# Side-chain swaps in a minibinder against a CYTH domain-containing protein

The target is a CYTH domain-containing protein from Bilateria.

Target sequence: MPRNVEIKARVSNLKEMTDKAQVLANDVGTVIQQEDTFFKVPNGRLKLRKLDTVLSAALGVRGTVKKSRQLIIFAQTKIHLDQVEGLGEFIELEVILRDDQTEEEGHLIVRDIMKTLGISNDDLLDCAYMDMLSNA

Starting binder sequence: MTAKELLELGIKILADAGEIDPDDVTPKKIDKYSEDGYIIDELYETPMKDGRIARFYVGEAKSSKKKDKASVTIITFKQ

All structures and effects described here come from computational prediction, and none has been measured.

## D31T, A70P and T73A

The first variant changes binder D31, a loop residue resting against target R3, and two residues of the fourth strand: A70, whose backbone pairs with target R45, and T73, which contacts target K47.

Together the swaps are predicted to destabilize the complex, and the starting design remains the reference. The variant cannot be placed reliably on the target, so its contacts are unknown. Proline lacks an amide hydrogen and could disrupt strand pairing, but its effect is not isolated here.

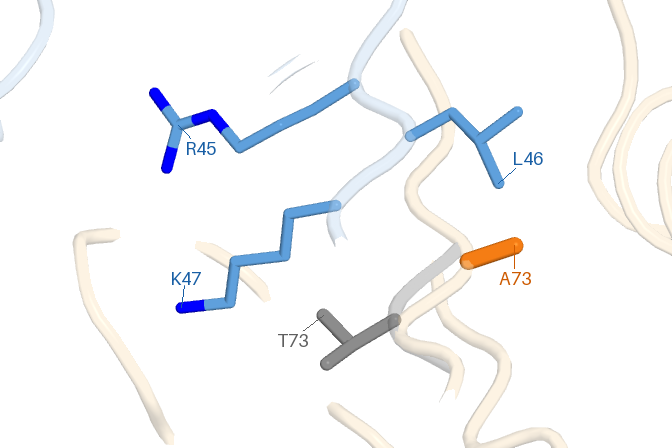
Binder swap T73A near target R45, L46 and K47, with the old side chain gray, the new one orange and target residues blue. Here and below, any dashes link polar atoms that lie close in one sampled model; the text follows the consensus of the predictions, so the two can differ.

## E35D, S71T and T73D

In the binder's first strand, E35 forms salt bridges with target R45, K47 and R49. In the fourth, S71 hydrogen-bonds to target R45 and T73 touches target K47.

With these swaps the binder is expected to bind more avidly, and the variant becomes the reference. Binder D35 gives up the salt bridges and makes a backbone hydrogen bond to target E6, despite their like charges. Binder D73 takes over the bridges to target R45 and K47, while binder T71 lies against R45 and bonds to its backbone as well. The basic patch may be better served from the fourth strand, although no single swap can be credited.

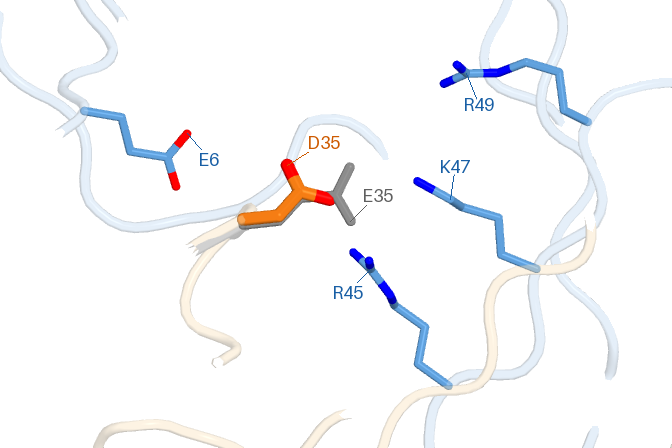
Binder swap E35D with target E6, R45, K47 and R49.

## A70V

Binder A70 engages target R45 through backbone hydrogen bonding alone.

The A70V variant's predicted affinity is essentially maintained, and the reference stands. Valine keeps the pairing and adds no contact of its own, suggesting that the backbone is what counts here.

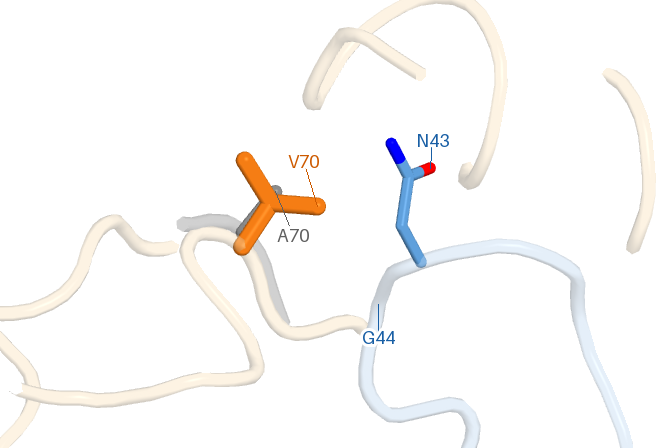
Binder swap A70V beside target N43 and G44.

## A54L, T71S and V72I

Binder A54, in the third strand, has no lasting target contact. Binder T71 bonds to and rests against target R45, while binder V72 pairs with the backbone of target R45 and K47 and touches L46.

In the prediction, this variant looks like a worse binder than the reference and is dropped. Binder L54 still makes no lasting contact and I72 reproduces valine's contacts, but S71 loses the bond to the target R45 backbone. That loss is a plausible cause, though the other swaps may contribute.

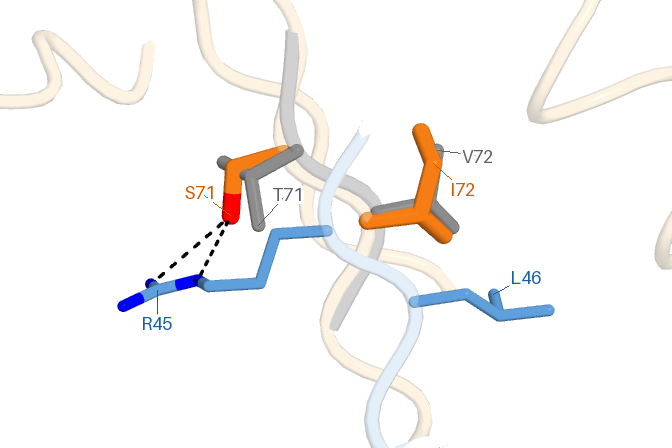
Binder swaps V72I and T71S with target R45 and L46.

## M1T

The binder's N-terminal M1 lies against target P42 and N43.

Under M1T, predicted affinity goes up, and the variant becomes the reference. Threonine itself holds no steady contact. Instead, binder T2 meets target N43, binder K32 reaches target M1, and binder K66 bridges to target D131, while some contacts with target G44 and R45 lapse. These scattered shifts offer no clear explanation.

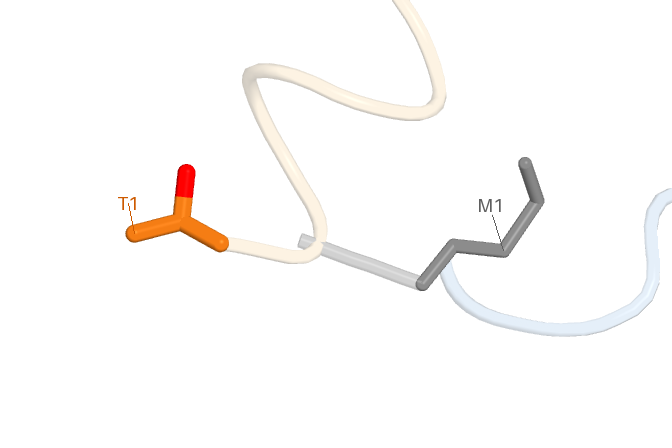
Binder swap M1T, with the old binder laid onto the new pose and no target residue close enough to draw.

## L14W

Binder L14, in the first helix, contacts target L55.

In silico, the L14W variant's affinity improves greatly over the reference, which it replaces. Tryptophan spreads across target D52, V54 and L55 and hydrogen-bonds to D52. The indole probably suits this site because it both covers nonpolar surface and offers a donor to the neighboring acid. The gain comes even though the salt bridges from binder K66 to target D131 and binder D73 to target K47 disappear.

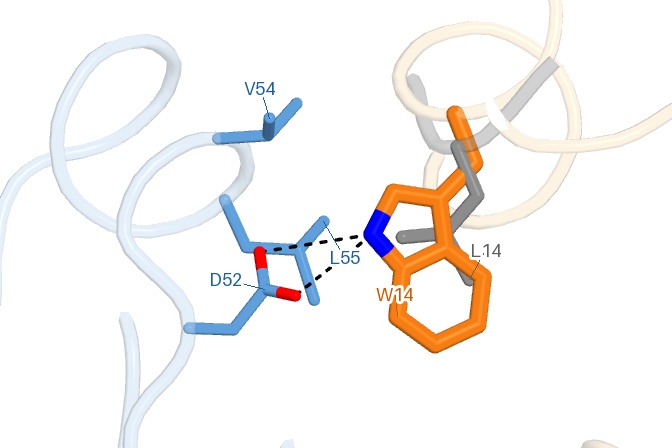
Binder swap L14W with target D52, V54 and L55.

## D73Y

Binder D73 forms a salt bridge with target R45 and lies against target K47.

D73Y is predicted to destabilize the complex severely and is not kept. Tyrosine touches target K47 and R49 and hydrogen-bonds to R49, but the salt bridge is gone, and binder T71 no longer rests against target R45. A bulky neutral ring seems a poor substitute for a compact acid among these positive charges.

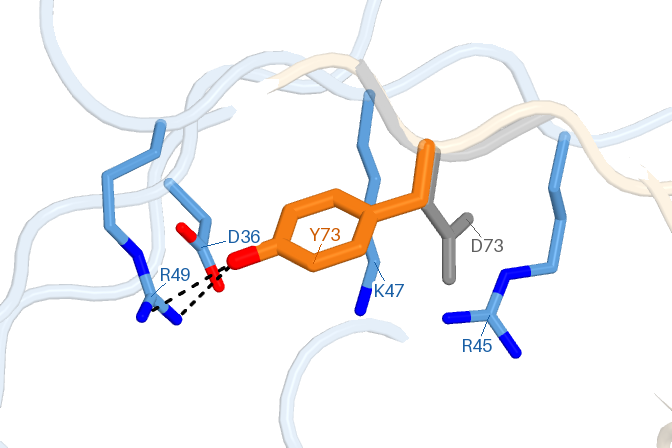
Binder swap D73Y with target D36, R45, K47 and R49.

## K32R

Binder K32, in a loop, contacts target M1 and P2 and pairs with the backbone of target R3.

With K32R, the binder is expected to bind much as before, so lysine stays. Arginine preserves all these contacts, as might be expected of another long, basic side chain.

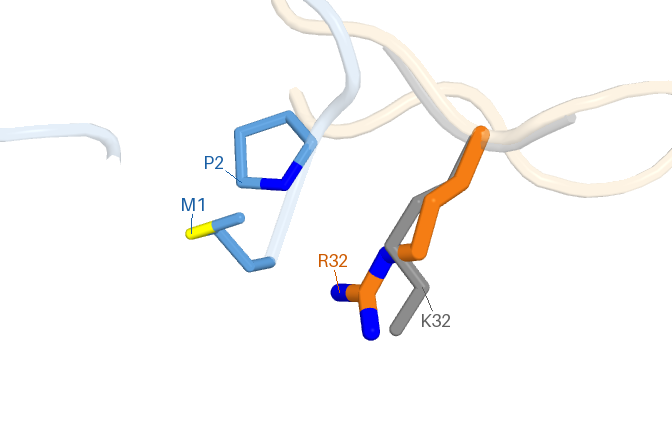
Binder swap K32R with target M1 and P2.

## A70M

This swap places a long, flexible side chain at binder A70, the backbone partner of target R45.

The variant's computed affinity is about level with the reference, which is retained. Methionine keeps the pairing and reaches target G44, and binder D73 regains its bridge to target K47, without evident benefit. As with valine, side-chain size seems to matter little while the backbone stays paired.

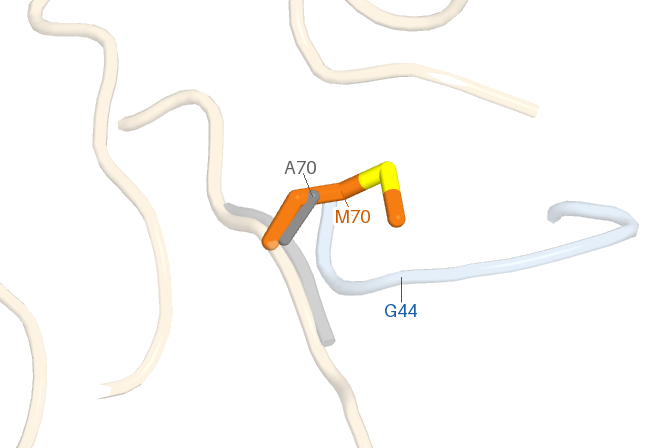
Binder swap A70M beside target G44.

## L6P, W14Y and D31E

In the binder's first helix, L6 contacts target V41 and G44, and W14 covers target D52, V54 and L55. Binder D31 now only grazes target R3.

As modelled, the variant looks like a far worse binder than the reference and is discarded. Binder P6 loses leucine's contacts and merely brushes target N43, R45 and L46. Binder Y14 keeps the bond to target D52 but misses V54, and binder E31 touches target R3 while approaching the like-charged target D99. Helix distortion by proline, reduced coverage and repulsion could all contribute.

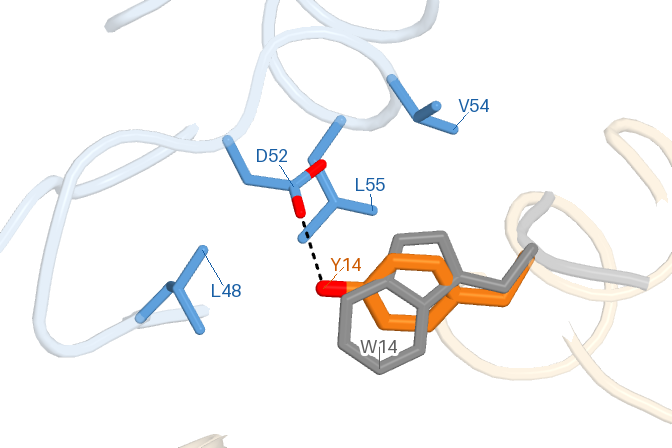
Binder swap W14Y with target L48, D52, V54 and L55.

## L9F, I39H and R52M

Binder L9, in the first helix, touches target L59, and binder I39, in the second strand, touches target P2. Binder R52, in the third strand, grazes target D52.

Under these swaps, predicted affinity falls steeply, and none is carried forward. Binder F9 meets target P42 instead of L59, H39 loses steady contact, and M52 only brushes target K50. Binder K32 also loses its hold on target P2 and R3. Loosening at both the target's helix and its N-terminus may explain the drop, but the swaps cannot be separated.

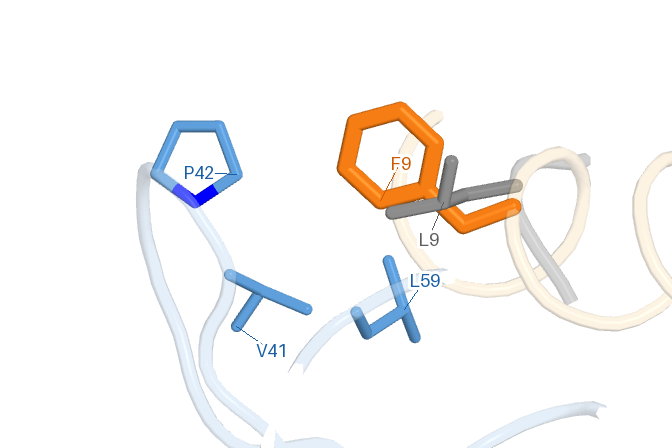
Binder swap L9F with target V41, P42 and L59.

## I75V

Binder I75, in the fourth strand, makes only marginal contact with target R49.

In silico, the I75V variant's affinity is on par with the reference, so isoleucine stays. Valine is equally peripheral, and the missing carbon probably costs little buried surface.

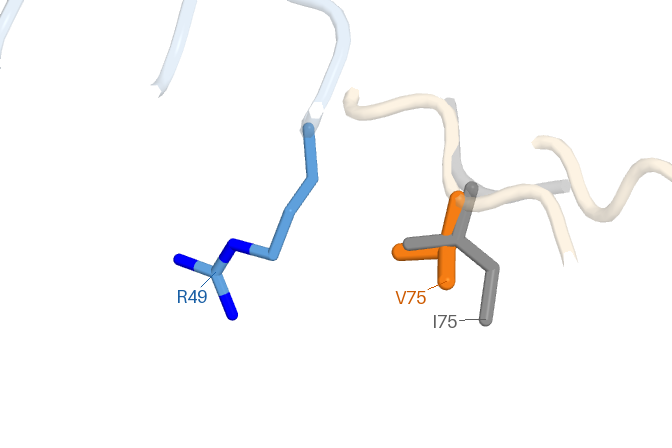
Binder swap I75V beside target R49.

## I39L

Binder I39 rests against the ring of target P2.

I39L is predicted to leave the complex about as stable as before, and the reference holds. Leucine makes the same contact, suggesting that either aliphatic shape serves.

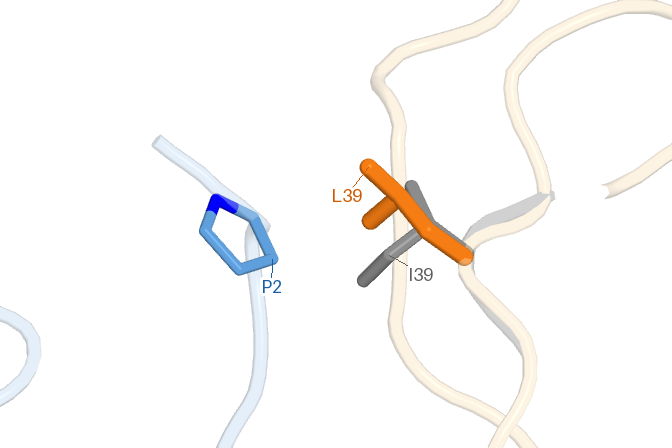
Binder swap I39L beside target P2.

## D31S

Binder D31 sits at the edge of the interface, just brushing target R3.

With D31S, the binder may well bind as before, according to the prediction, and the swap is not adopted. Serine also grazes the arginine, so the charge appears dispensable. The bridge from binder K66 to target D131 returns without apparent gain.

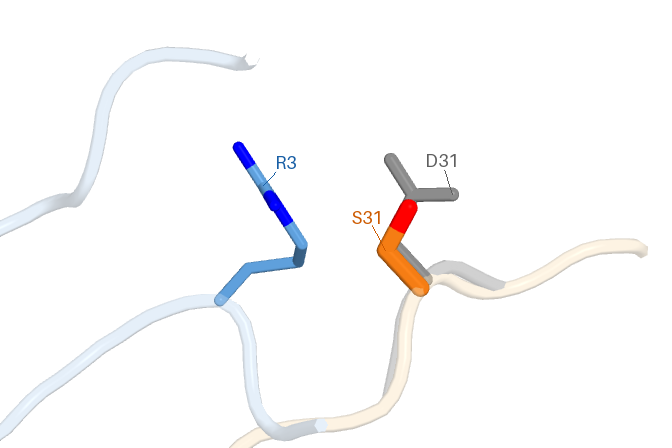
Binder swap D31S beside target R3.

## T71W

Binder T71 lies against target R45 and hydrogen-bonds to both its side chain and its backbone.

The T71W variant's predicted affinity decreases sharply, and threonine is retained. Tryptophan still touches target R45 but makes neither bond, and binder D36 and D73 both lose their salt bridges to that arginine. The large ring probably disturbs the whole polar network around it.

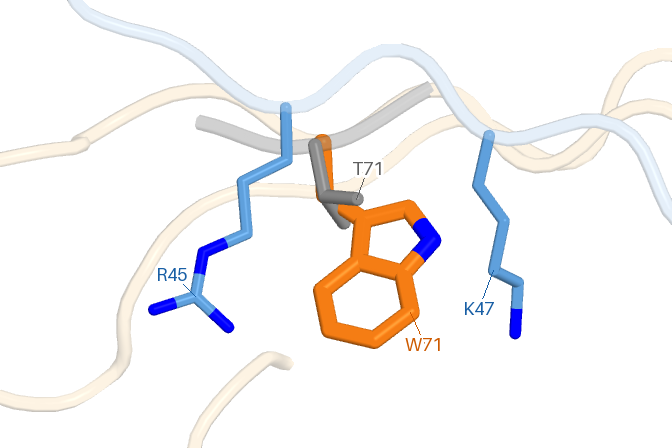
Binder swap T71W with target R45 and K47.

## K32R, Y33F and T76V

Binder K32 holds target M1, P2 and R3, and binder Y33, in the first strand, rests against target R3. Binder T76, in the fourth strand, grazes target L48 and K50.

The modelled variant looks like neither a better nor a worse binder, leaving the reference in place. Binder R32 keeps lysine's contacts, F33 lightly touches target P2, R3 and N4, and V76 brushes target L48. Neither lost hydroxyl appears essential.

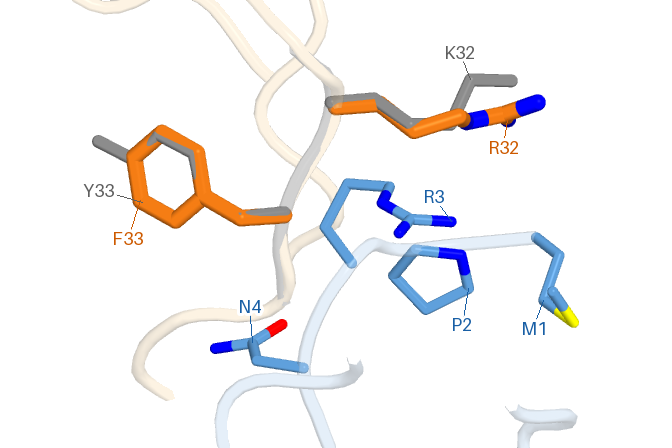
Binder swaps K32R and Y33F with target M1, P2, R3 and N4.

## The resulting design

The best design carries M1T, L14W, E35D, S71T and T73D. It has a confidently modelled interface and is predicted to bind far better than the start.

Final binder sequence: TTAKELLELGIKIWADAGEIDPDDVTPKKIDKYSDDGYIIDELYETPMKDGRIARFYVGEAKSSKKKDKATVDIITFKQ

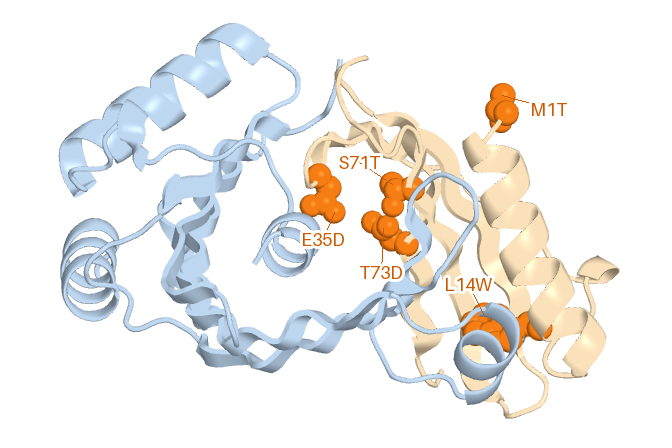
The whole final complex, with the target pale blue, the binder pale orange and side chains that differ from the start as orange spheres.

## What the target wants from a binder

The predictions favor a binder whose residues 70, 72 and 74 pair with the backbone of target R45, K47 and R49. Around target R45 they favor compact polar side chains: threonine at binder 71 and aspartate at 73, alongside binder D36, which also bridges to target K8. Large aromatics at 71 or 73 carry heavy predicted penalties.

The binder's first helix should present nonpolar residues, with L6 against target V41 and G44, and L9, I13 and A17 against the target surface from V54 to L59. Tryptophan at binder 14, reaching target D52, gives the largest predicted gain from a single swap, and threonine is favored over methionine at binder 1.

Binder residues 32 to 36 follow the target's N-terminal segment, supported by an aliphatic residue at binder 39. Binder positions 31, 32, 70 and 75 tolerate modest changes. Proline in the helix or the pairing strand is best avoided, although that advice rests on general chemistry and on variants with several swaps.